Designing a minibinder against a Campylobacterales nucleotidyltransferase domain

The surface we are covering is a short helix bearing two tryptophans, with an acidic loop and strand alongside. It belongs to a polymerase beta nucleotidyltransferase domain-containing protein from Campylobacterales. Every structure and mutational effect here is inferred from computer prediction, not measured.

Here is the target: MLNEKTRFYGRTKKIDIEVLKNVFNSDRFVYIDIVLLFGSRAVGSYHERSDYDFAVLADEGENRSWGTLSSIWNDIGSSLKLDEVDYDVVDLREATDEMKKSIKKGYVILKGENDDISRILG

And here is our starting binder, 83 residues long: SSPAKMISDFIAFMSHFSSPAAIRLIEILSYYLEIVEELNGRGAEKIVDGLEEDVNEVLDRLSDKVKRKTLLFMSQLKELAAQ

This is the structural model for those sequences.
């Protein structure tokens, strides 16, 4: 069904939650304080071709910098070996109230402390 | 920090995408970046208004996630240029 209505060069790579946690807690991502998985893969309404939706907060650079987002995008894609069409990255500092509501519908903590995450999501 | 820096950084972000619409958007951004740099930021609001018109011509051809980020970028750039 999804393949008939969207792009479909193969399946979106399946990545277990434990693998995601291991990757984001590795040395490569020390500069990122928070990583949440949200969207269909977090709430269980996904298909094999559903995107991975990541919400992030970097500790140093301004997440508002497009250069910082470009670096984060590259690091995630190369570390998880995902194509550009298989994931999205949302900057938690620039998330609108509407986006925060979407994330709060259901997320999995891949990296970060629950109290910090609750504070930024409001 | 500056309109030129923000446009340059967004071009770097857009380089992750290879669709014809993304390539066209990069061409548009590059053209206006040269103008902003040549005028040393002078007239930034008028330049950004022109950029917005040209960006609007490509928005509906972008994927949903790229369109959302492009609209966020334009909002941020307009705010910066108004300072």
């Amino acid at each position: 069904m999804l393949n008939e209505k969207t792009r479909f060069y193969g399946r979106t790579k399946k990545i277990d939650i434990e693998v995601l946690k291991n990757v984001f807690n590795s040395d490569r991502f020390v500069y990122i304080d928070i990583v949440l998985l949200f969207g269909s893969r977090a709430v269980g309404s996904y298909h094999e071709r559903s995107d991975y939706d990541f919400a992030v907060l970097a500790d140093e650079g301004e997440n508002r910098s497009w250069g910082t987002l470009s670096s984060i995008w590259n690091d995630i894609g190369s570390s998880l070996k995902l194509d550009e069409v298989d994931y999205d990255v949302v900057d938690l500092r620039e998330a609108t109230d509407e986006m925060k509501k979407s994330i709060k519908k259901g997320y999995v903590i891949l990296k970060g402390e629950n109290d910090d995450i609750s504070r930024i999501l409001g | 920090s500056s309109p030129a820096k923000m446009i340059s950084d967004f071009i770097a972000f857009m380089s992750h995408f290879s669709s014809p619409a993304a390539i066209r958007l990069i061409e548009i951004l590059s053209y206006y970046l040269e103008i902003v740099e040549e005028l040393n930021g002078r007239g930034a609001e008028k330049i950004v208004d022109g950029l917005e018109e040209d960006v609007n011509e490509v928005l509906d051809r972008l994927s949903d996630k790229v369109k959302r980020k492009t609209l966020l970028f334009m909002s941020q750039l307009k705010e910066l240029a108004a300072q």

The binder's first and fourth helices meet around target Trp66, with the first running on past Ser70 and Trp73, and the fourth passing Asp88. Each round mutates the binder's best version so far, which we call the parent sequence.

We begin with phenylalanine 13 to alanine, phenylalanine 73 to arginine and glutamine 76 to asparagine. Phe13 rests against target Trp66, Leu69, Ser70 and Trp73; Phe73 touches Trp66; Gln76 hydrogen-bonds to Trp66 and Glu94. The combination seems to hurt predicted binding badly, and no reliable pose emerges. Losing two aromatic rings could explain this, though we cannot separate the three mutations.

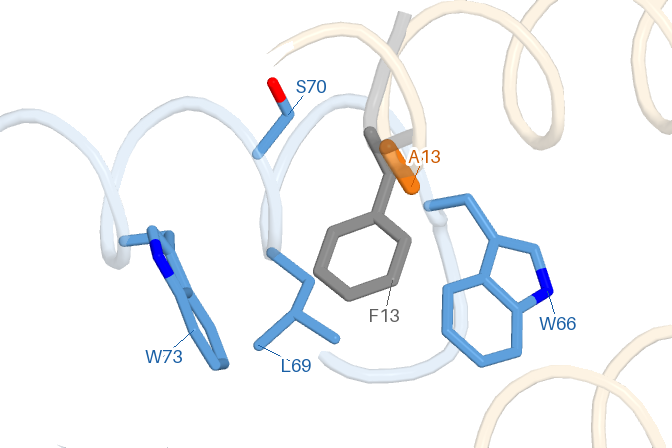
Phenylalanine 13 to alanine is overlaid on the parent pose, with the old side chain gray, the new one orange, and target Trp66, Leu69, Ser70 and Trp73 blue. Only one of the repeated predictions is pictured each time, with dashes for its possible hydrogen bonds; a bond that most other predictions lack is treated as absent in the text.

Next come phenylalanine 13 to methionine, arginine 68 to asparagine and glutamine 76 to phenylalanine. Arg68 forms a salt bridge with target Asp88 and leans on Met99. On assessment, this binder falls far below the parent sequence in predicted binding. Its placement is uncertain, and the lost ring, charge and hydrogen bonds are all suspects.

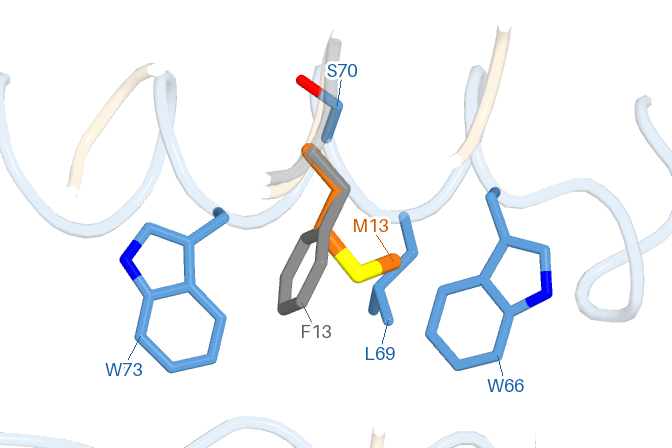
Phenylalanine 13 to methionine is overlaid on the parent pose beside target Trp66, Leu69, Ser70 and Trp73.

Now take phenylalanine 13 to leucine alone, on that same patch between the target's tryptophans. Predicted affinity shows a steep decline, with no dependable pose. Hydrophobicity alone is apparently insufficient; the site probably needs the broad, flat ring.

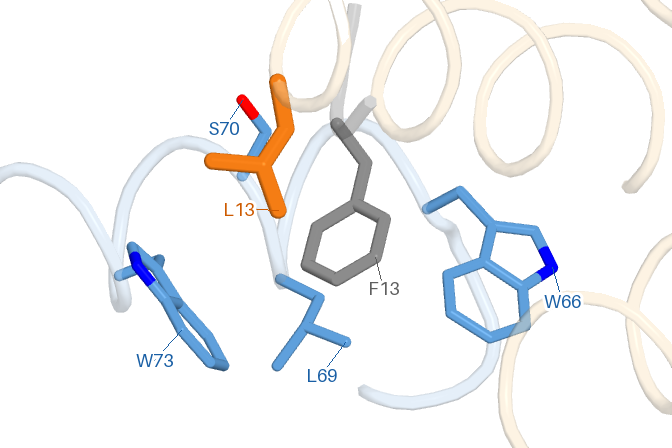
Phenylalanine 13 to leucine is overlaid on the parent pose beside target Trp66, Leu69, Ser70 and Trp73.

Round four combines phenylalanine 10 to leucine, phenylalanine 13 to tyrosine and lysine 69 to isoleucine. Phe10 touches target Trp66. Lys69 lies against Trp66, Leu69 and Trp73, pairs with Asp88 and hydrogen-bonds to the Val89 backbone. In short, binding is predicted to be much worse. The model cannot settle on a placement, and although isoleucine cannot make lysine's polar contacts, any of the three could be responsible.

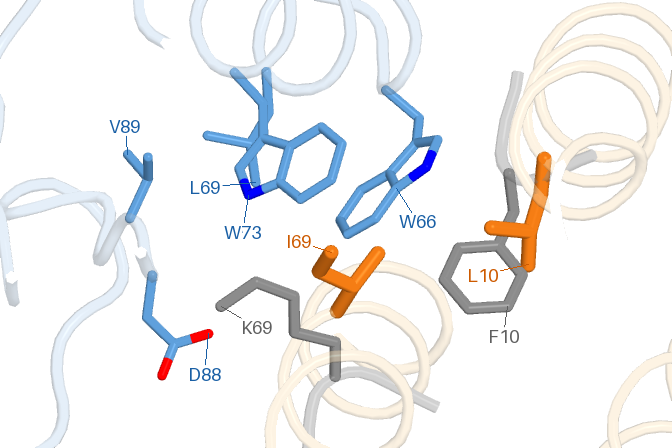
Lysine 69 to isoleucine and phenylalanine 10 to leucine appear with target Trp66, Leu69, Trp73, Asp88 and Val89.

Phenylalanine 10 to isoleucine changes a residue whose only target partner is Trp66. In silico, predicted affinity drops far below that of the parent sequence. No trustworthy pose remains, suggesting that a shorter, branched side chain cannot replace the ring against tryptophan.

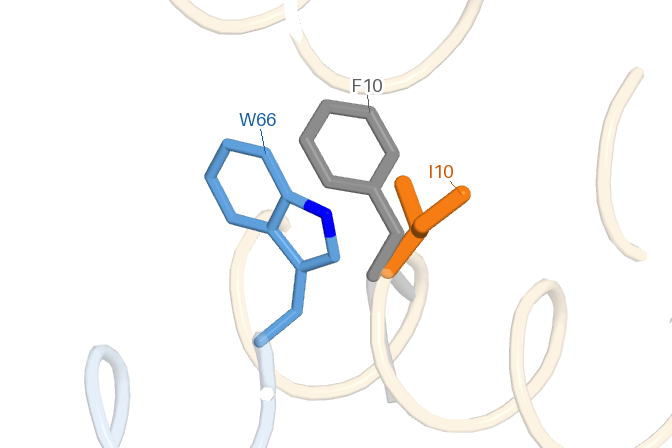
Phenylalanine 10 to isoleucine is overlaid on the parent pose next to target Trp66.

Phenylalanine 13 to tyrosine, by itself, adds one hydroxyl to the ring between the target's tryptophans. This seems to do severe harm to predicted binding, leaving the pose unresolved. Perhaps the site has neither room nor a partner for the hydroxyl.

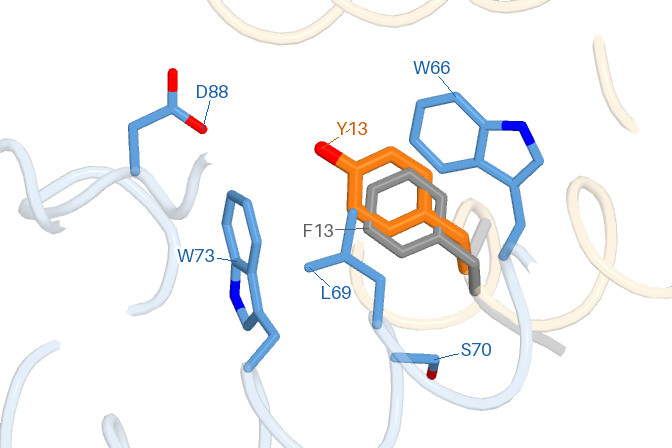
Phenylalanine 13 to tyrosine appears with target Trp66, Leu69, Ser70, Trp73 and Asp88.

With lysine 69 to alanine, we trim the side chain that reaches target Asp88 and Val89. The binder is predicted to underperform the parent sequence by a wide margin, and has no convincing placement. A methyl group presumably offers too little reach and no way to hydrogen-bond there.

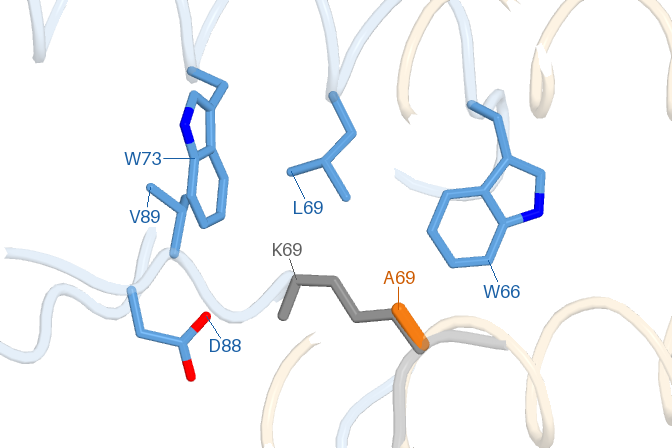
Lysine 69 to alanine is overlaid on the parent pose near target Trp66, Leu69, Trp73, Asp88 and Val89.

Methionine 14 to isoleucine alters a first-helix residue with no steady target contact. The affinity prediction is a decline from the parent sequence. Ile14 makes no steady contact either, but binder Ala12 loses its backbone hydrogen bond to target Ser70, and binder Ser18 loses a hydrogen bond to Glu84. Binder Lys65 gains one to the Val85 backbone. The branched residue may shift how the helix sits.

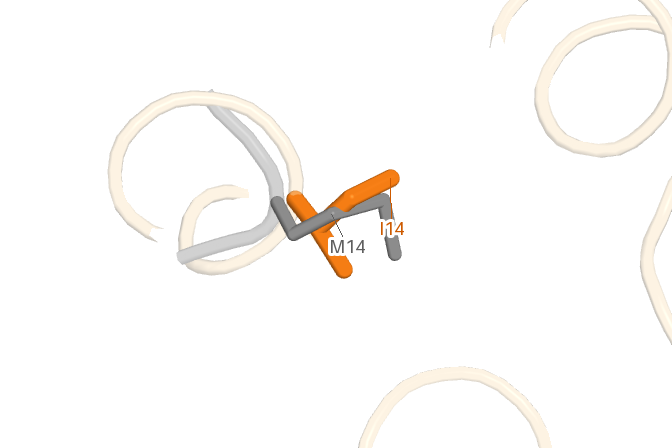
Methionine 14 to isoleucine is shown, with no target residue close enough to draw.

Leucine 72 to tyrosine concerns a fourth-helix residue nestled against target Trp66. The short version is that predicted binding is far weaker. With no reliable pose to inspect, we can only suspect that the larger ring crowds the tryptophan.

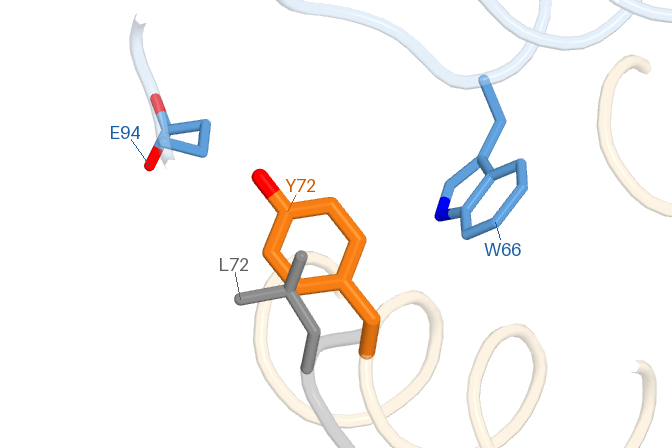
Leucine 72 to tyrosine appears beside target Trp66 and Glu94.

Serine 63 to glutamate falls in a binder loop, without steady contact with the target. Computed affinity improves, and this becomes the parent sequence. Glu63 also stays clear of the target, but binder Lys65 gains a salt bridge with target Asp51. The effect may be indirect, through the positioning of the fourth helix.

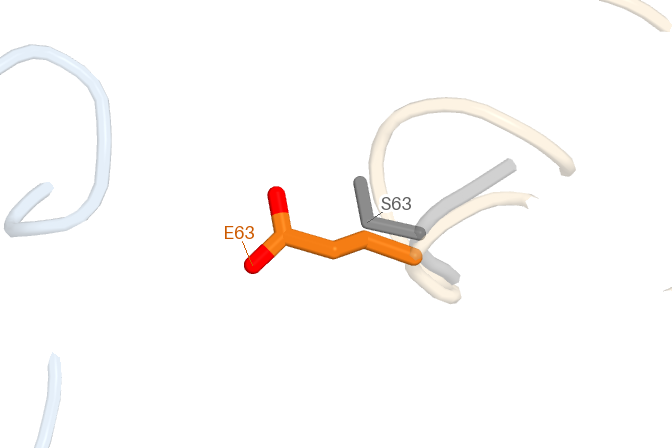
Serine 63 to glutamate is shown, with no target residue within drawing range.

Round eleven brings aspartate 9 to alanine, phenylalanine 17 to leucine and phenylalanine 73 to isoleucine. Asp9 lies against target Trp66 and Gly67, Phe17 against Trp73, and Phe73 against Trp66. Together they seem to weaken predicted binding greatly, and the pose becomes uncertain. Each tryptophan loses an aromatic neighbour, a plausible cause that this round cannot isolate.

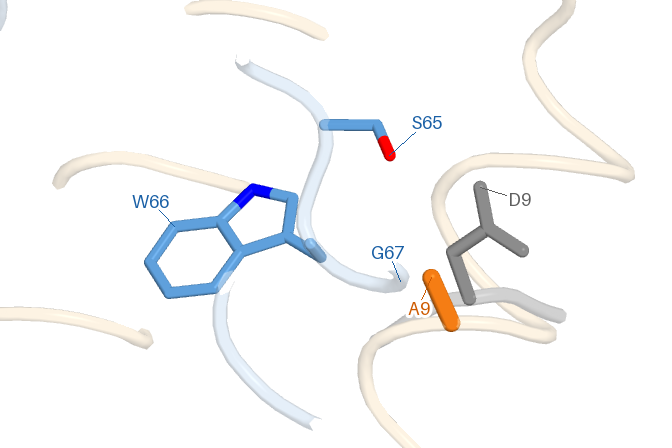
Aspartate 9 to alanine is overlaid on the parent pose by target Ser65, Trp66 and Gly67.

Then we have alanine 12 to glutamine, leucine 72 to methionine and phenylalanine 73 to leucine. Ala12 only grazes target Ser70, while the other two touch Trp66. This binder trails the parent sequence badly in the prediction and finds no dependable placement. Disturbed packing around Trp66 is one possibility, but the mutations are confounded.

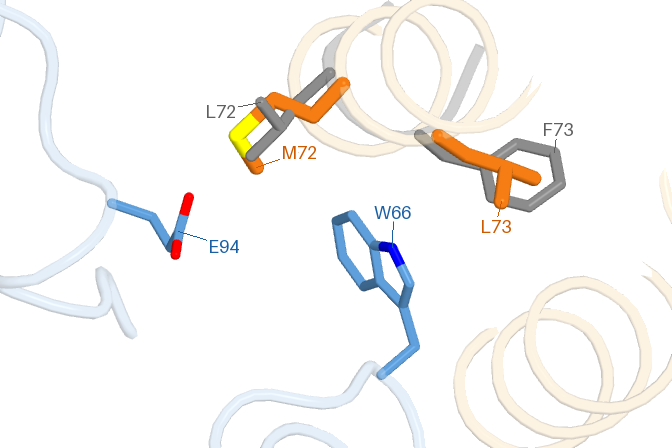
Leucine 72 to methionine and phenylalanine 73 to leucine are overlaid on the parent pose near target Trp66 and Glu94.

Consider phenylalanine 10 to leucine, phenylalanine 13 to glutamate and arginine 68 to threonine. Both rings contact target Trp66, and the arginine pairs with Asp88. Expected affinity falls sharply, with no credible pose. A charge on a hydrophobic patch and a lost salt bridge could each contribute, as could the smaller residue 10.

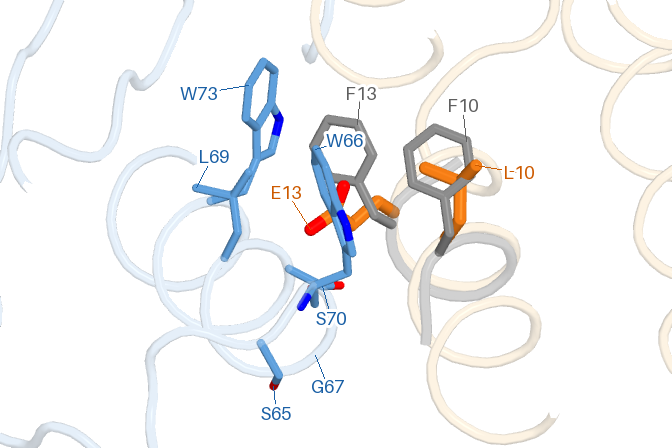
Phenylalanine 13 to glutamate and phenylalanine 10 to leucine are overlaid on the parent pose by target Trp66, Leu69, Ser70 and Trp73.

Phenylalanine 10 to tyrosine, arginine 68 to tyrosine and leucine 72 to phenylalanine change two neighbours of target Trp66 and a partner of Asp88. Briefly, modelled binding is far poorer. The placement is unresolved; added bulk or the missing charge might be why.

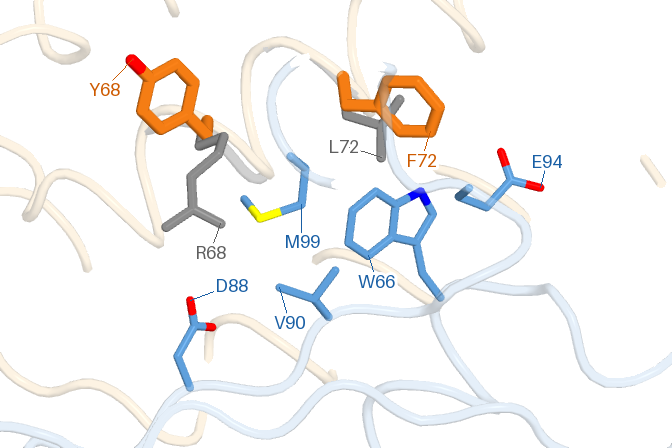
Leucine 72 to phenylalanine and arginine 68 to tyrosine are overlaid on the parent pose near target Trp66, Asp88, Glu94 and Met99.

Glutamine 76 to arginine replaces an amide that hydrogen-bonds to target Trp66. Computed affinity declines steeply, and no firm pose results. Although target Glu94 is nearby, the long, charged side chain may be unable to reproduce glutamine's bonding geometry.

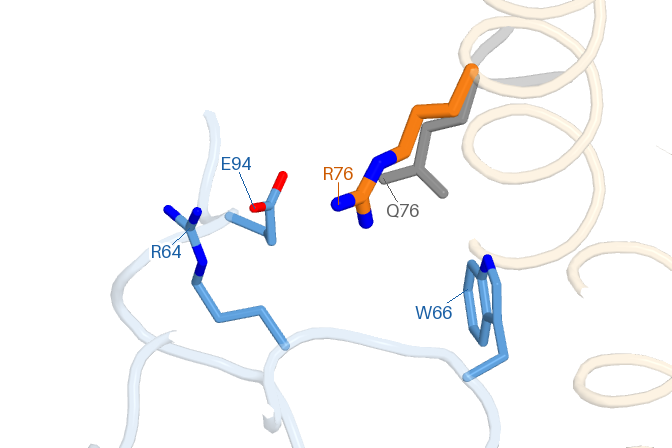
Glutamine 76 to arginine is overlaid on the parent pose among target Arg64, Trp66 and Glu94.

Round sixteen joins histidine 16 to asparagine, glutamate 53 to lysine and lysine 69 to histidine. His16 hydrogen-bonds to target Ser70 and touches Trp73 and Asn74. Glu53, on the third helix, has no steady contact. Lys69 now contacts target Trp66, Leu69, Asp88 and Val89. The set seems to help predicted binding, and all three enter the parent sequence.

Asn16 keeps a hydrogen bond to Ser70 and contact with Trp73, while Lys53 stays off the interface. His69 lies against Trp66 and hydrogen-bonds to Asp88 and the Val89 backbone, so a salt bridge appears dispensable there. Binder Ser18 also gains a backbone hydrogen bond to target Glu84. Histidine's polar ring may suit this mixed site, but no single mutation can take the credit.

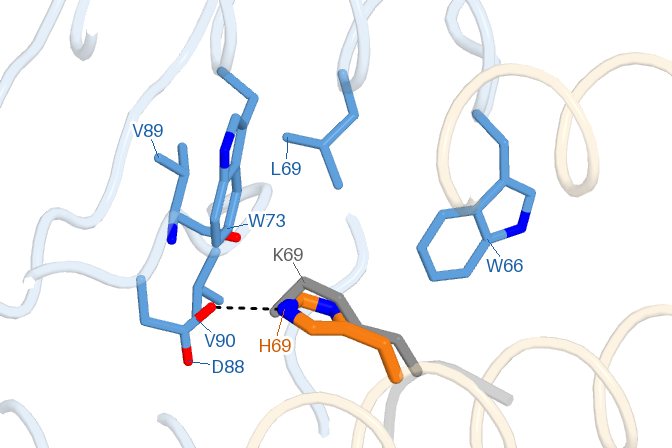
Lysine 69 to histidine appears with target Trp66, Leu69, Trp73, Asp88, Val89 and Val90.

Asparagine 16 to threonine changes that contact with target Ser70 and Trp73. The binder is predicted to perform far worse than the parent sequence. Thr16 still touches Trp73, but the hydrogen bond is gone. Its hydroxyl probably cannot reach as far as the polar groups of asparagine or histidine.

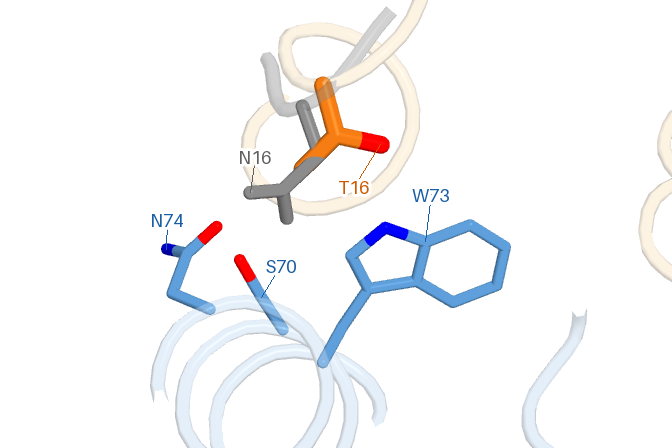
Asparagine 16 to threonine appears beside target Ser70, Trp73 and Asn74.

Alanine 12 to methionine lengthens a residue whose backbone hydrogen-bonds to target Ser70. Predicted affinity improves over the parent sequence, and the mutation is kept. Met12 retains that bond and also packs against Ser70, probably covering surface that alanine leaves open.

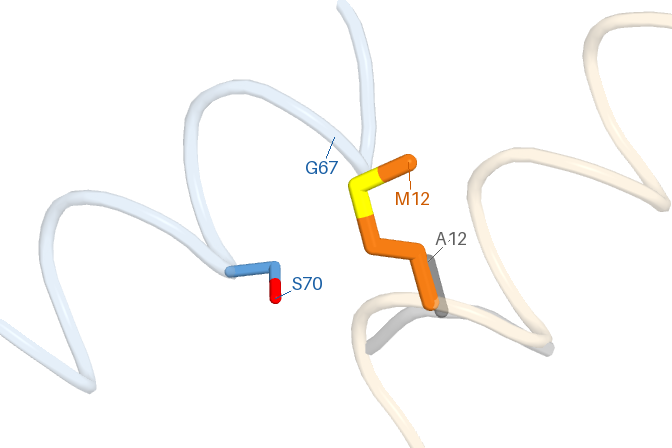
Alanine 12 to methionine appears beside target Gly67 and Ser70.

That gives us the best design of the run, carrying Met12, Asn16, Lys53, Glu63 and His69. Its modelled interface is confident, and it is predicted to bind far better than the starting binder.

Here is its sequence: SSPAKMISDFIMFMSNFSSPAAIRLIEILSYYLEIVEELNGRGAEKIVDGLEKDVNEVLDRLEDKVKRHTLLFMSQLKELAAQ

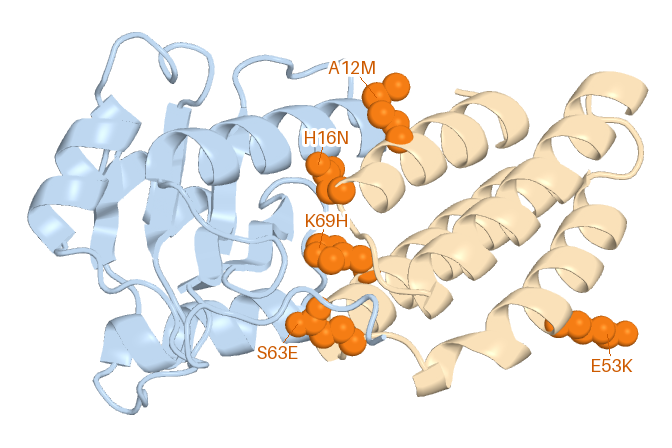
The final complex shows the target in pale blue, the binder in pale orange, and side chains that differ from the start as orange spheres.

So what does this target want? The predictions favor close hydrophobic packing around its tryptophans, with phenylalanine at binder positions 10 and 13, leucine at 72, and glutamine at 76 to hydrogen-bond to Trp66. Binder Asp9, Phe17, Arg68 and Phe73 also carry the interface, though they change only in combinations, so their individual importance is less certain.

Around that packing, the predictions favor polar groups with enough reach: asparagine or histidine at 16 for target Ser70, histidine or lysine at 69 for Asp88 and Val89, and binder Ser18 and Lys65 along the acidic edge. Methionine suits position 12, and glutamate at 63 appears to help indirectly. They argue against leucine or tyrosine at 13, isoleucine at 10 or 14, threonine at 16, alanine at 69, tyrosine at 72 and arginine at 76. On this modelled surface, similar chemistry is often not enough without the matching shape.